Substitutions in a minibinder designed against the antitoxin YwqK

The starting design was a 69-residue helical minibinder modelled against YwqK, the antitoxin component of the YwqJK toxin-antitoxin module of Actinopolyspora biskrensis. Every structure and outcome described here came from computational prediction, and none was measured.

Target sequence: MSMLFRLKSSLGRGVMFRITEDEVESGFDETALYQGFPFTGEVVEETRGGVLVALTTYVDGVPDGVTKEWYPDGAKRSEGYNSRGRAIGTHVEWHKNGTLAREARFSDTGGYLGQRRWDDDGTLTLDDF

Starting binder sequence: NEKLKELIDKYDEFQEDENFTYQDFLDALEEIGVDPSGFKELVKGKTEQQQRILMRPIYHRIKKKLKKE

The predicted pose of the binder on its target:
């Protein structure tokens, strides 16, 4: 049970307590609760066949840390980082065929800075930087 | 129950199909009688990735509610 409270290291990584989305309750303010308390750790979603499709890191019930998604065949779908419930830095999404689909950028305080989008043959379809 | 089956099938589509959007899922909720208006407001200003992150706990909450019916 001591692993339930592993803290994030100074590098922002560590072994965290992991639960599934169906174990999460929502508070009035959309805070992620586990057994009545704001959750700290990783929340994952799986397909009905047990395939990992999503992982979001939470601190005190809000997204804080890495967030990743996969298509059910295991291909990467998205990757990004949150701080105190806000997206920060670069958030990337890929098409099912593995090509880049979207790049969005956020300030260190969560301000939207712009995005680019591509179709699945690599053609740039939006450049809002 | 039939509403539960439809909900689960649409959620599988949401996870599998890159072209199945958050809005498509909200439309499916409305078709089975779940009022999506609060969820529409929650996602304003959010990216598609952020919308998916928000939808997953919403799905499980609705699923649990429908199982009780």
């Amino acid at each position: 049970m001591s692993m339930l409270f592993r803290l994030k290291s100074s590098l922002g990584r560590g072994v965290m307590f992991r639960i599934t989305e169906d174990e999460v309750e929502s508070g009035f303010d959309e805070t992620a609760l586990y057994q009545g308390f704001p959750f700290t750790g990783e929340v994952v979603e799986e397909t009905r066949g047990g395939v990992l499709v999503a992982l979001t890191t939470y601190v005190d019930g809000v997204p804080d840390g890495v967030t990743k998604e996969w298509y059910p065949d295991g291909a990467k779908r998205s990757e990004g980082y949150n701080s105190r419930g806000r997206a920060i830095g670069t958030h990337v999404e890929w098409h099912k065929n593995g090509t880049l689909a979207r790049e969005a950028r956020f300030s260190d305080t969560g301000g939207y800075l712009g995005q680019r989008r591509w179709d699945d043959d690599g053609t740039l379809t939006l450049d809002d930087f | 129950n039939e509403k539960l089956k439809e909900l689960i099938d649409k959620y599988d589509e949401f996870q599998e199909d890159e072209n199945f959007t958050y809005q498509d899922f909200l439309d499916a909720l409305e078709e089975i009688g779940v009022d999506p208006s609060g969820f529409k407001e929650l996602v304003k200003g959010k990216t598609e990735q952020q919308q998916r992150i928000l939808m997953r706990p919403i799905y499980h909450r609705i699923k649990k509610k429908l199982k009780k019916e």

The binder met the target mainly through helices 1 and 4. Helix 1 and the following loop touched target Glu45, Arg48, Pro72, Arg77, His95 and Lys96. Helix 4 ran from target Glu93 and Arg117, across strands bearing Glu69 and Glu45, to Glu21 and Asp22. Each variant was compared with its parent, the best design up to that point.

Variant 1. Gln49Thr, early in binder helix 4, was computed to be neutral. The glutamine had hydrogen-bonded to target Ser78 and His91 and, through its backbone, to Glu93. The shorter threonine leaned against His91 and bonded to target Arg102 instead. One set of polar contacts apparently compensated for the other, and the parent was retained.

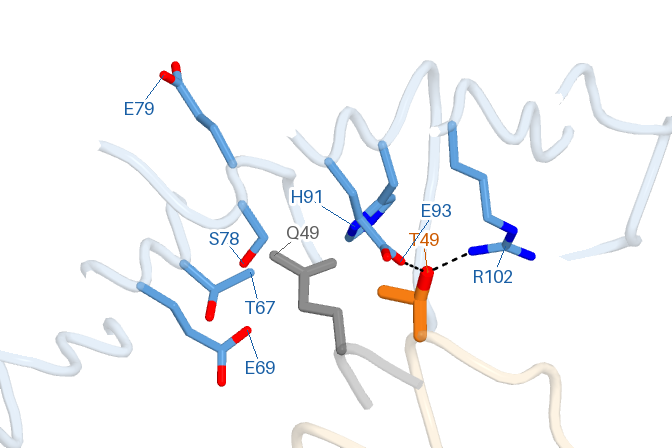
Gln49Thr near target Ser78, His91, Glu93 and Arg102, with the old side chain gray, the new one orange and target residues blue. The close-ups each come from a single predicted structure, whose polar contacts are dashed; the description keeps to bonds found in a majority of the models.

Variant 2. His60Lys, later in helix 4, was computed to be strongly unfavorable, and the complex could not be modelled reliably. The histidine had rested against target Glu21 and Asp22 and hydrogen-bonded to Glu45. Although a positive charge might seem suited to these acids, the long, flexible lysine may have fitted poorly where a compact side chain had been.

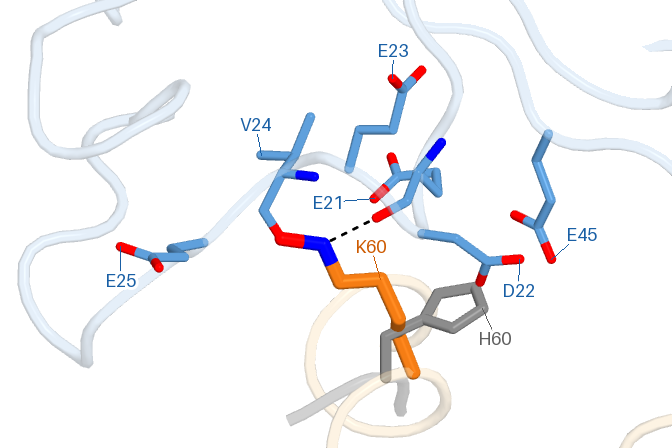
His60Lys beside target Glu21, Asp22 and Glu45.

Variant 3. Arg56Leu, in the middle of helix 4, was also computed to be highly unfavorable, leaving the binder's placement uncertain. The arginine had lain along target Glu21, Glu45 and Ala54 and formed a salt bridge with Glu69. Leucine cannot form that bridge and would probably leave the surrounding acids without a partner.

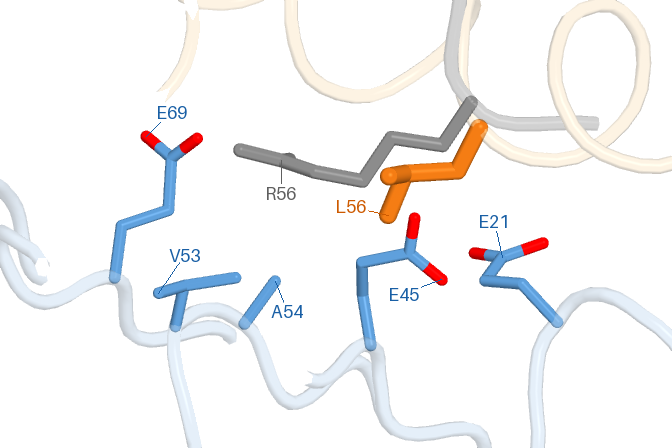
Arg56Leu laid onto the parent's pose, with target Glu21, Glu45, Ala54 and Glu69.

Variant 4. Asp12Gln, in helix 1, made no appreciable computed difference and was not adopted. A salt bridge with target Arg48 became a hydrogen bond to the same residue, suggesting that a neutral polar partner was enough there.

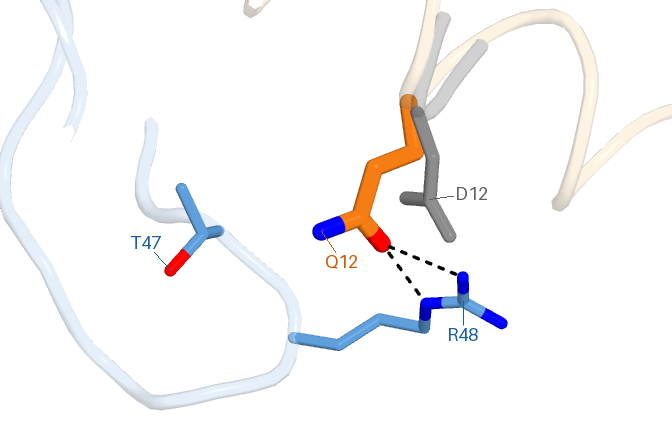
Asp12Gln near target Thr47 and Arg48.

Variant 5. For Tyr11Gly, in helix 1, the computed effect was very unfavorable, with no dependable binding arrangement. The tyrosine had both covered target Glu45 and hydrogen-bonded to it. Glycine offers neither interaction, and its flexibility may also have destabilized the helix.

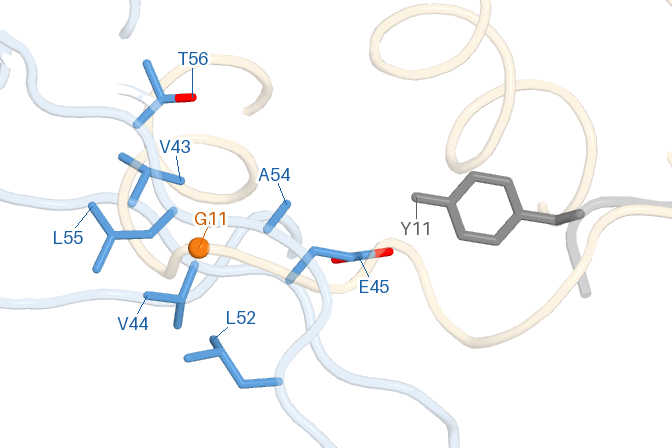
Tyr11Gly laid onto the parent's pose, with target Glu45, Ala54 and Thr56.

Variant 6. Glu18Gly, in the loop after helix 1, was computed to be markedly unfavorable, and the model did not settle on a trustworthy pose. The glutamate had nestled against target Tyr71 and His95, hydrogen-bonding to His95 and to the backbone of Lys96. Removing the side chain probably released an anchor for this loop.

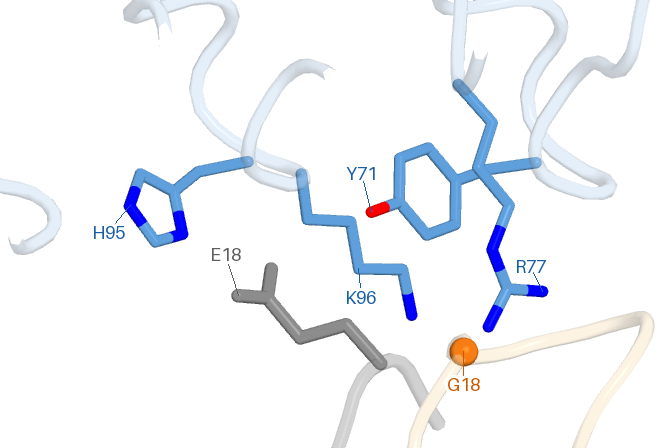
Glu18Gly laid onto the parent's pose, with target Tyr71, His95 and Lys96.

Variant 7. Glu18Phe likewise proved strongly unfavorable in the computation. The ring lay against target Val53, Pro72 and Arg77, away from the glutamate's partners, and binder Gln15 lost its backbone hydrogen bond to target Arg77. The new nonpolar contact apparently could not replace the bonds to target His95 and Lys96.

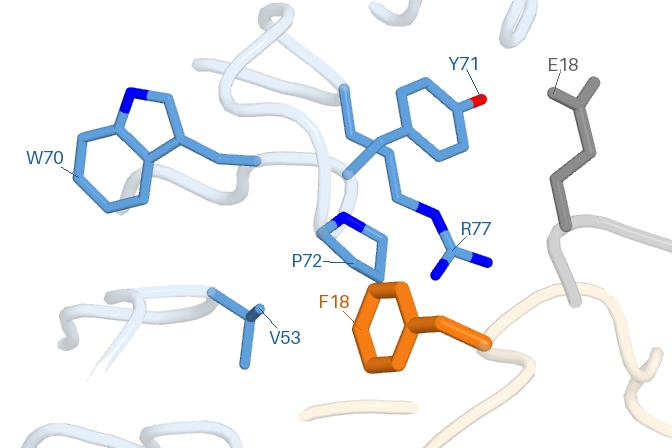
Glu18Phe with the parent laid onto the variant's pose, showing target Val53, Pro72 and Arg77.

Variant 8. His60Phe was computed to be highly unfavorable, and no reliable complex emerged. Phenylalanine preserves a ring but cannot hydrogen-bond to target Glu45, and it would present a larger, nonpolar face to Glu21 and Asp22. Together with the lysine result, this suggested that both size and polarity mattered.

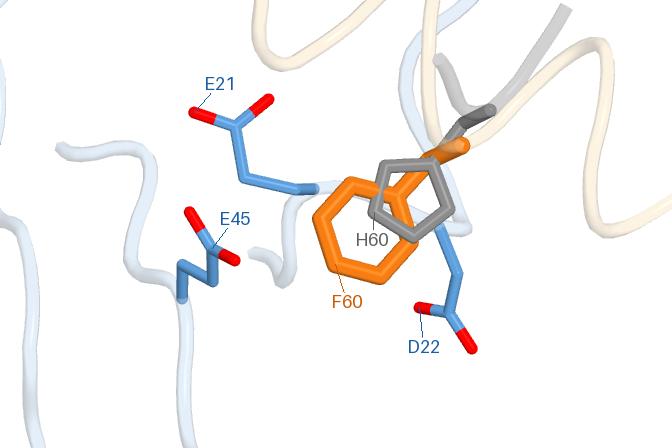
His60Phe among target Glu21, Asp22 and Glu45.

Variant 9. Glu18Tyr had a large unfavorable computed effect. The tyrosine touched only target Pro72, and its hydroxyl recovered none of the glutamate's hydrogen bonds. Binder Gln15 lost its bond to target Arg77, and binder Glu16 its contact with Pro72. All three replacements thus pointed to a specific fit between the glutamate and the target loop at His95 and Lys96.

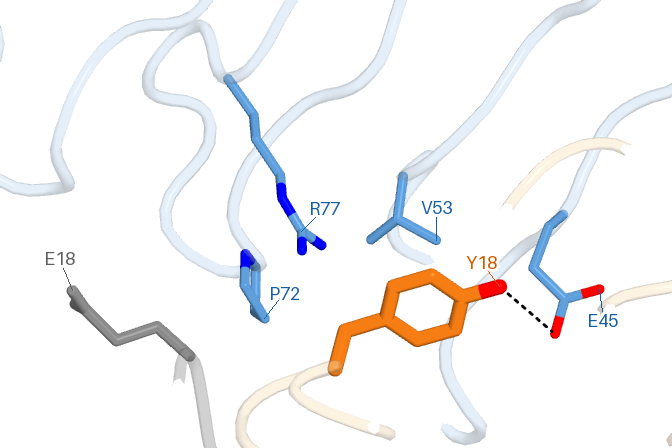
Glu18Tyr with the parent laid onto the variant's pose, showing target Val53, Pro72 and Arg77.

Variant 10. Arg56Tyr was computed to be very unfavorable, with the docking again left in doubt. Tyrosine is large and can donate a hydrogen bond, but like leucine it cannot form the salt bridge with target Glu69. This acidic site appeared to need arginine's charge, its flexible reach, or both.

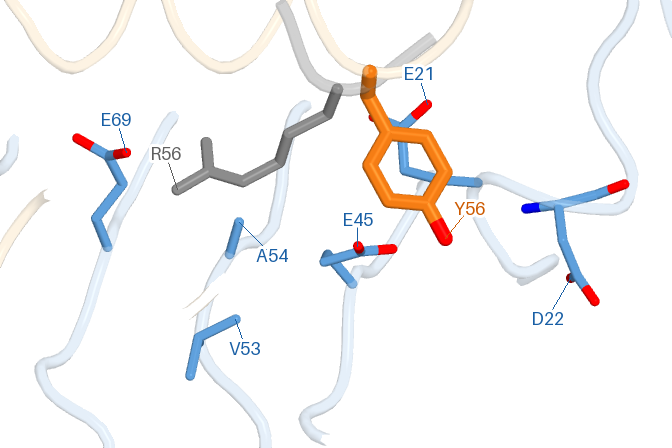
Arg56Tyr laid onto the parent's pose, with target Glu21, Glu45, Ala54 and Glu69.

Variant 11. Glu16Tyr, at the end of helix 1, was computed to be strongly unfavorable. The tyrosine kept the contact with target Pro72 and added one with target Thr47, but the hydrogen bond from its backbone to Lys96 disappeared. The ring may have shifted the main chain, although these modest changes did not fully explain so large a loss.

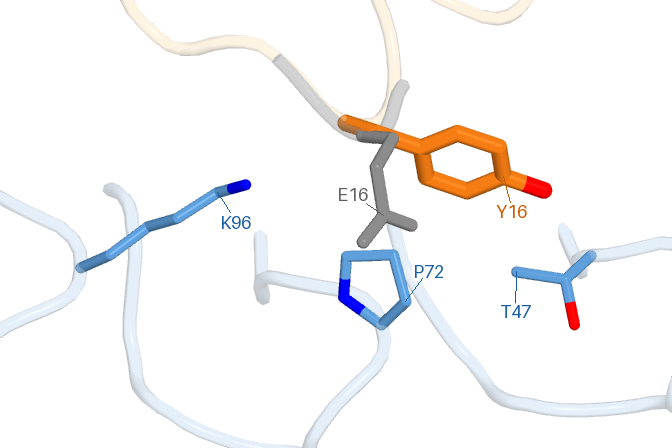
Glu16Tyr near target Thr47, Pro72 and Lys96.

Variant 12. Glu48Pro, at the start of helix 4, was computed to be favorable. The glutamate had formed a salt bridge with target Arg117 but also sat close to the like charge of Glu93. Proline gave up both and rested against target Arg102. Relief of the repulsion, along with proline's good fit in the first turn of a helix, may have outweighed the lost bridge. This variant became the parent.

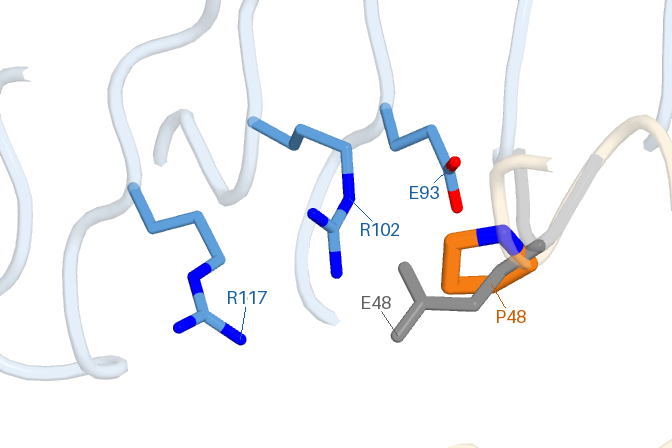
Glu48Pro with target Glu93, Arg102 and Arg117.

Variant 13. Pro57Arg, midway along helix 4, also gave a favorable computed result. The proline had only grazed target Glu21 and Ser26. Arginine formed a salt bridge with Glu21, lay against Val24 and Phe28, and hydrogen-bonded to Tyr58, although binder Gln49 lost its backbone bond to target Glu93 and binder Ile53 its contact with target Thr67. The long, charged side chain probably filled an underused site, and removing a mid-helix proline may have helped too. Glu48Pro+Pro57Arg was carried forward as the parent.

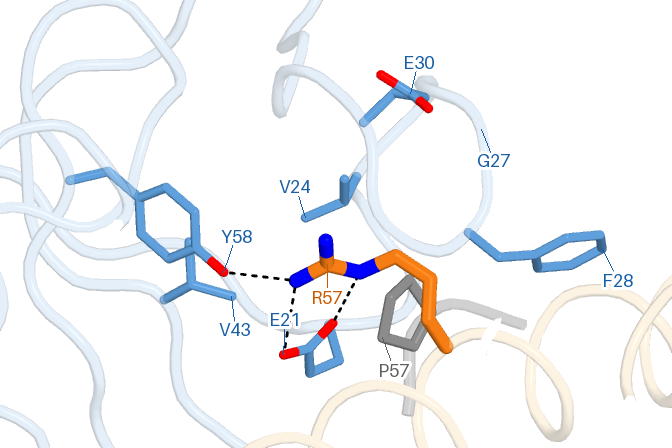
Pro57Arg with target Glu21, Val24, Phe28 and Tyr58.

Variant 14. Arg61Lys, one helical turn further on, left the computed outcome essentially unchanged. Lysine preserved the hydrogen bond to the backbone of target Ser26 and the contact with Phe28, and also touched Gly27. Either long basic side chain seemed adequate, and arginine was kept.

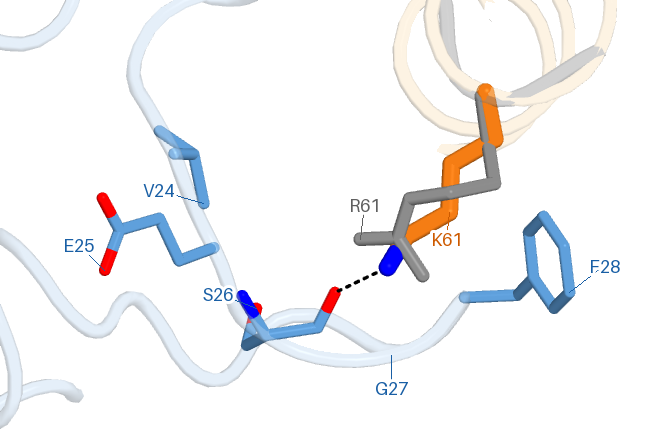
Arg61Lys beside target Ser26, Gly27 and Phe28.

Variant 15. Gln49His was computed to be neither favorable nor unfavorable. In this parent the glutamine hydrogen-bonded only to target Thr67, whereas histidine fitted against Thr67, Glu69 and Ser78 and bonded to each. The added contacts did not translate into a gain, which, as with threonine, suggested a tolerant position. Glutamine remained.

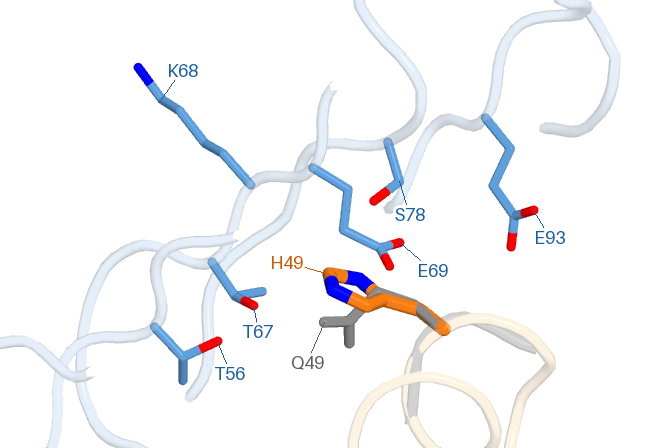
Gln49His with target Thr67, Glu69 and Ser78.

Variant 16. Ile8Met, in helix 1, was computed to be about neutral and was not retained. Both nonpolar side chains lay against target Arg48, so the exchange probably altered little. A new salt bridge from binder Asp9 to that arginine brought no clear benefit.

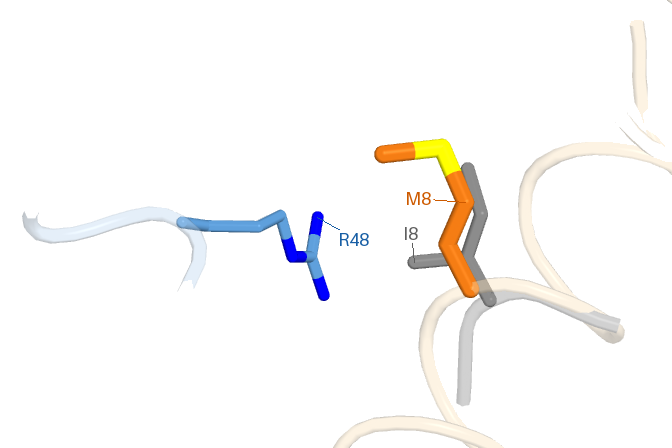
Ile8Met next to target Arg48.

Variant 17. His60Asn produced no meaningful computed change, and histidine stayed. Asparagine no longer rested on target Glu45 but kept the hydrogen bond to it, as well as the contacts with Glu21 and Asp22. Unlike lysine and phenylalanine, tested in an earlier parent, it is both compact and polar, which may explain why it was tolerated.

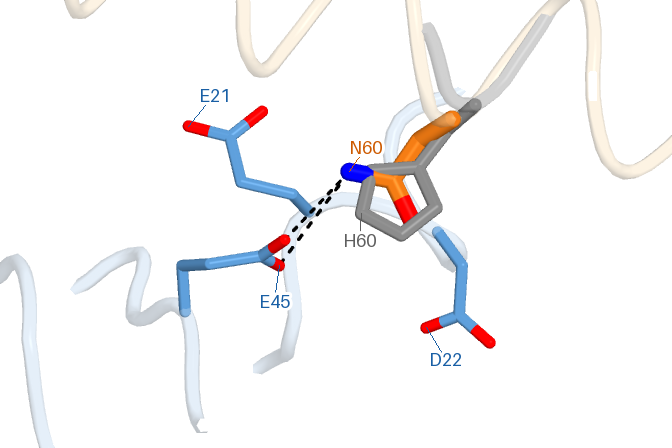
His60Asn beside target Glu21, Asp22 and Glu45.

The best design overall was Glu48Pro+Pro57Arg. It was computed to be far more favorable than the starting design, and its interface was predicted with confidence.

Final binder sequence: NEKLKELIDKYDEFQEDENFTYQDFLDALEEIGVDPSGFKELVKGKTPQQQRILMRRIYHRIKKKLKKE

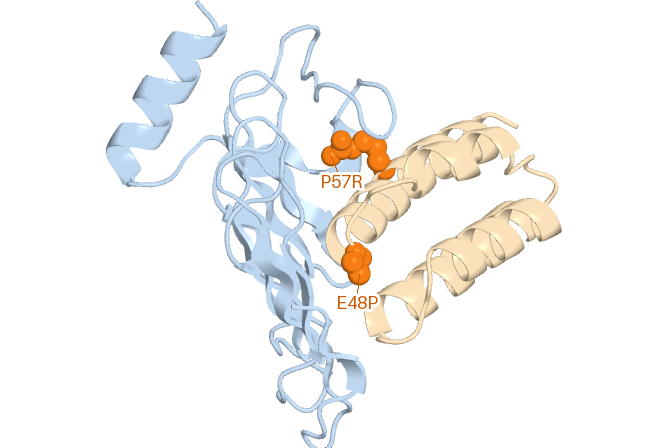
The final complex, with the target pale blue, the binder pale orange and the side chains of Glu48Pro+Pro57Arg as orange spheres.

For this target, the predictions favored a helix 4 that answered the acidic surface with well-fitted side chains: binder Arg56 for target Glu69, binder Arg57 for target Glu21 and the neighboring Val24, Phe28 and Tyr58, and a compact hydrogen-bonding residue, histidine or asparagine, at binder position 60 for target Glu45. At the start of that helix, proline was preferred to a glutamate near target Glu93. On the other side of the interface, they favored keeping binder Tyr11 against target Glu45, binder Glu16 by target Pro72 and Lys96, and binder Glu18 bonded to target His95 and Lys96.

Binder positions 8, 12, 49 and 61 accepted the broadly similar side chains tried, without predicted gain. The predictions argued against glycine at 11 or 18, aromatic rings at 16 or 18, leucine or tyrosine at 56, and lysine or phenylalanine at 60.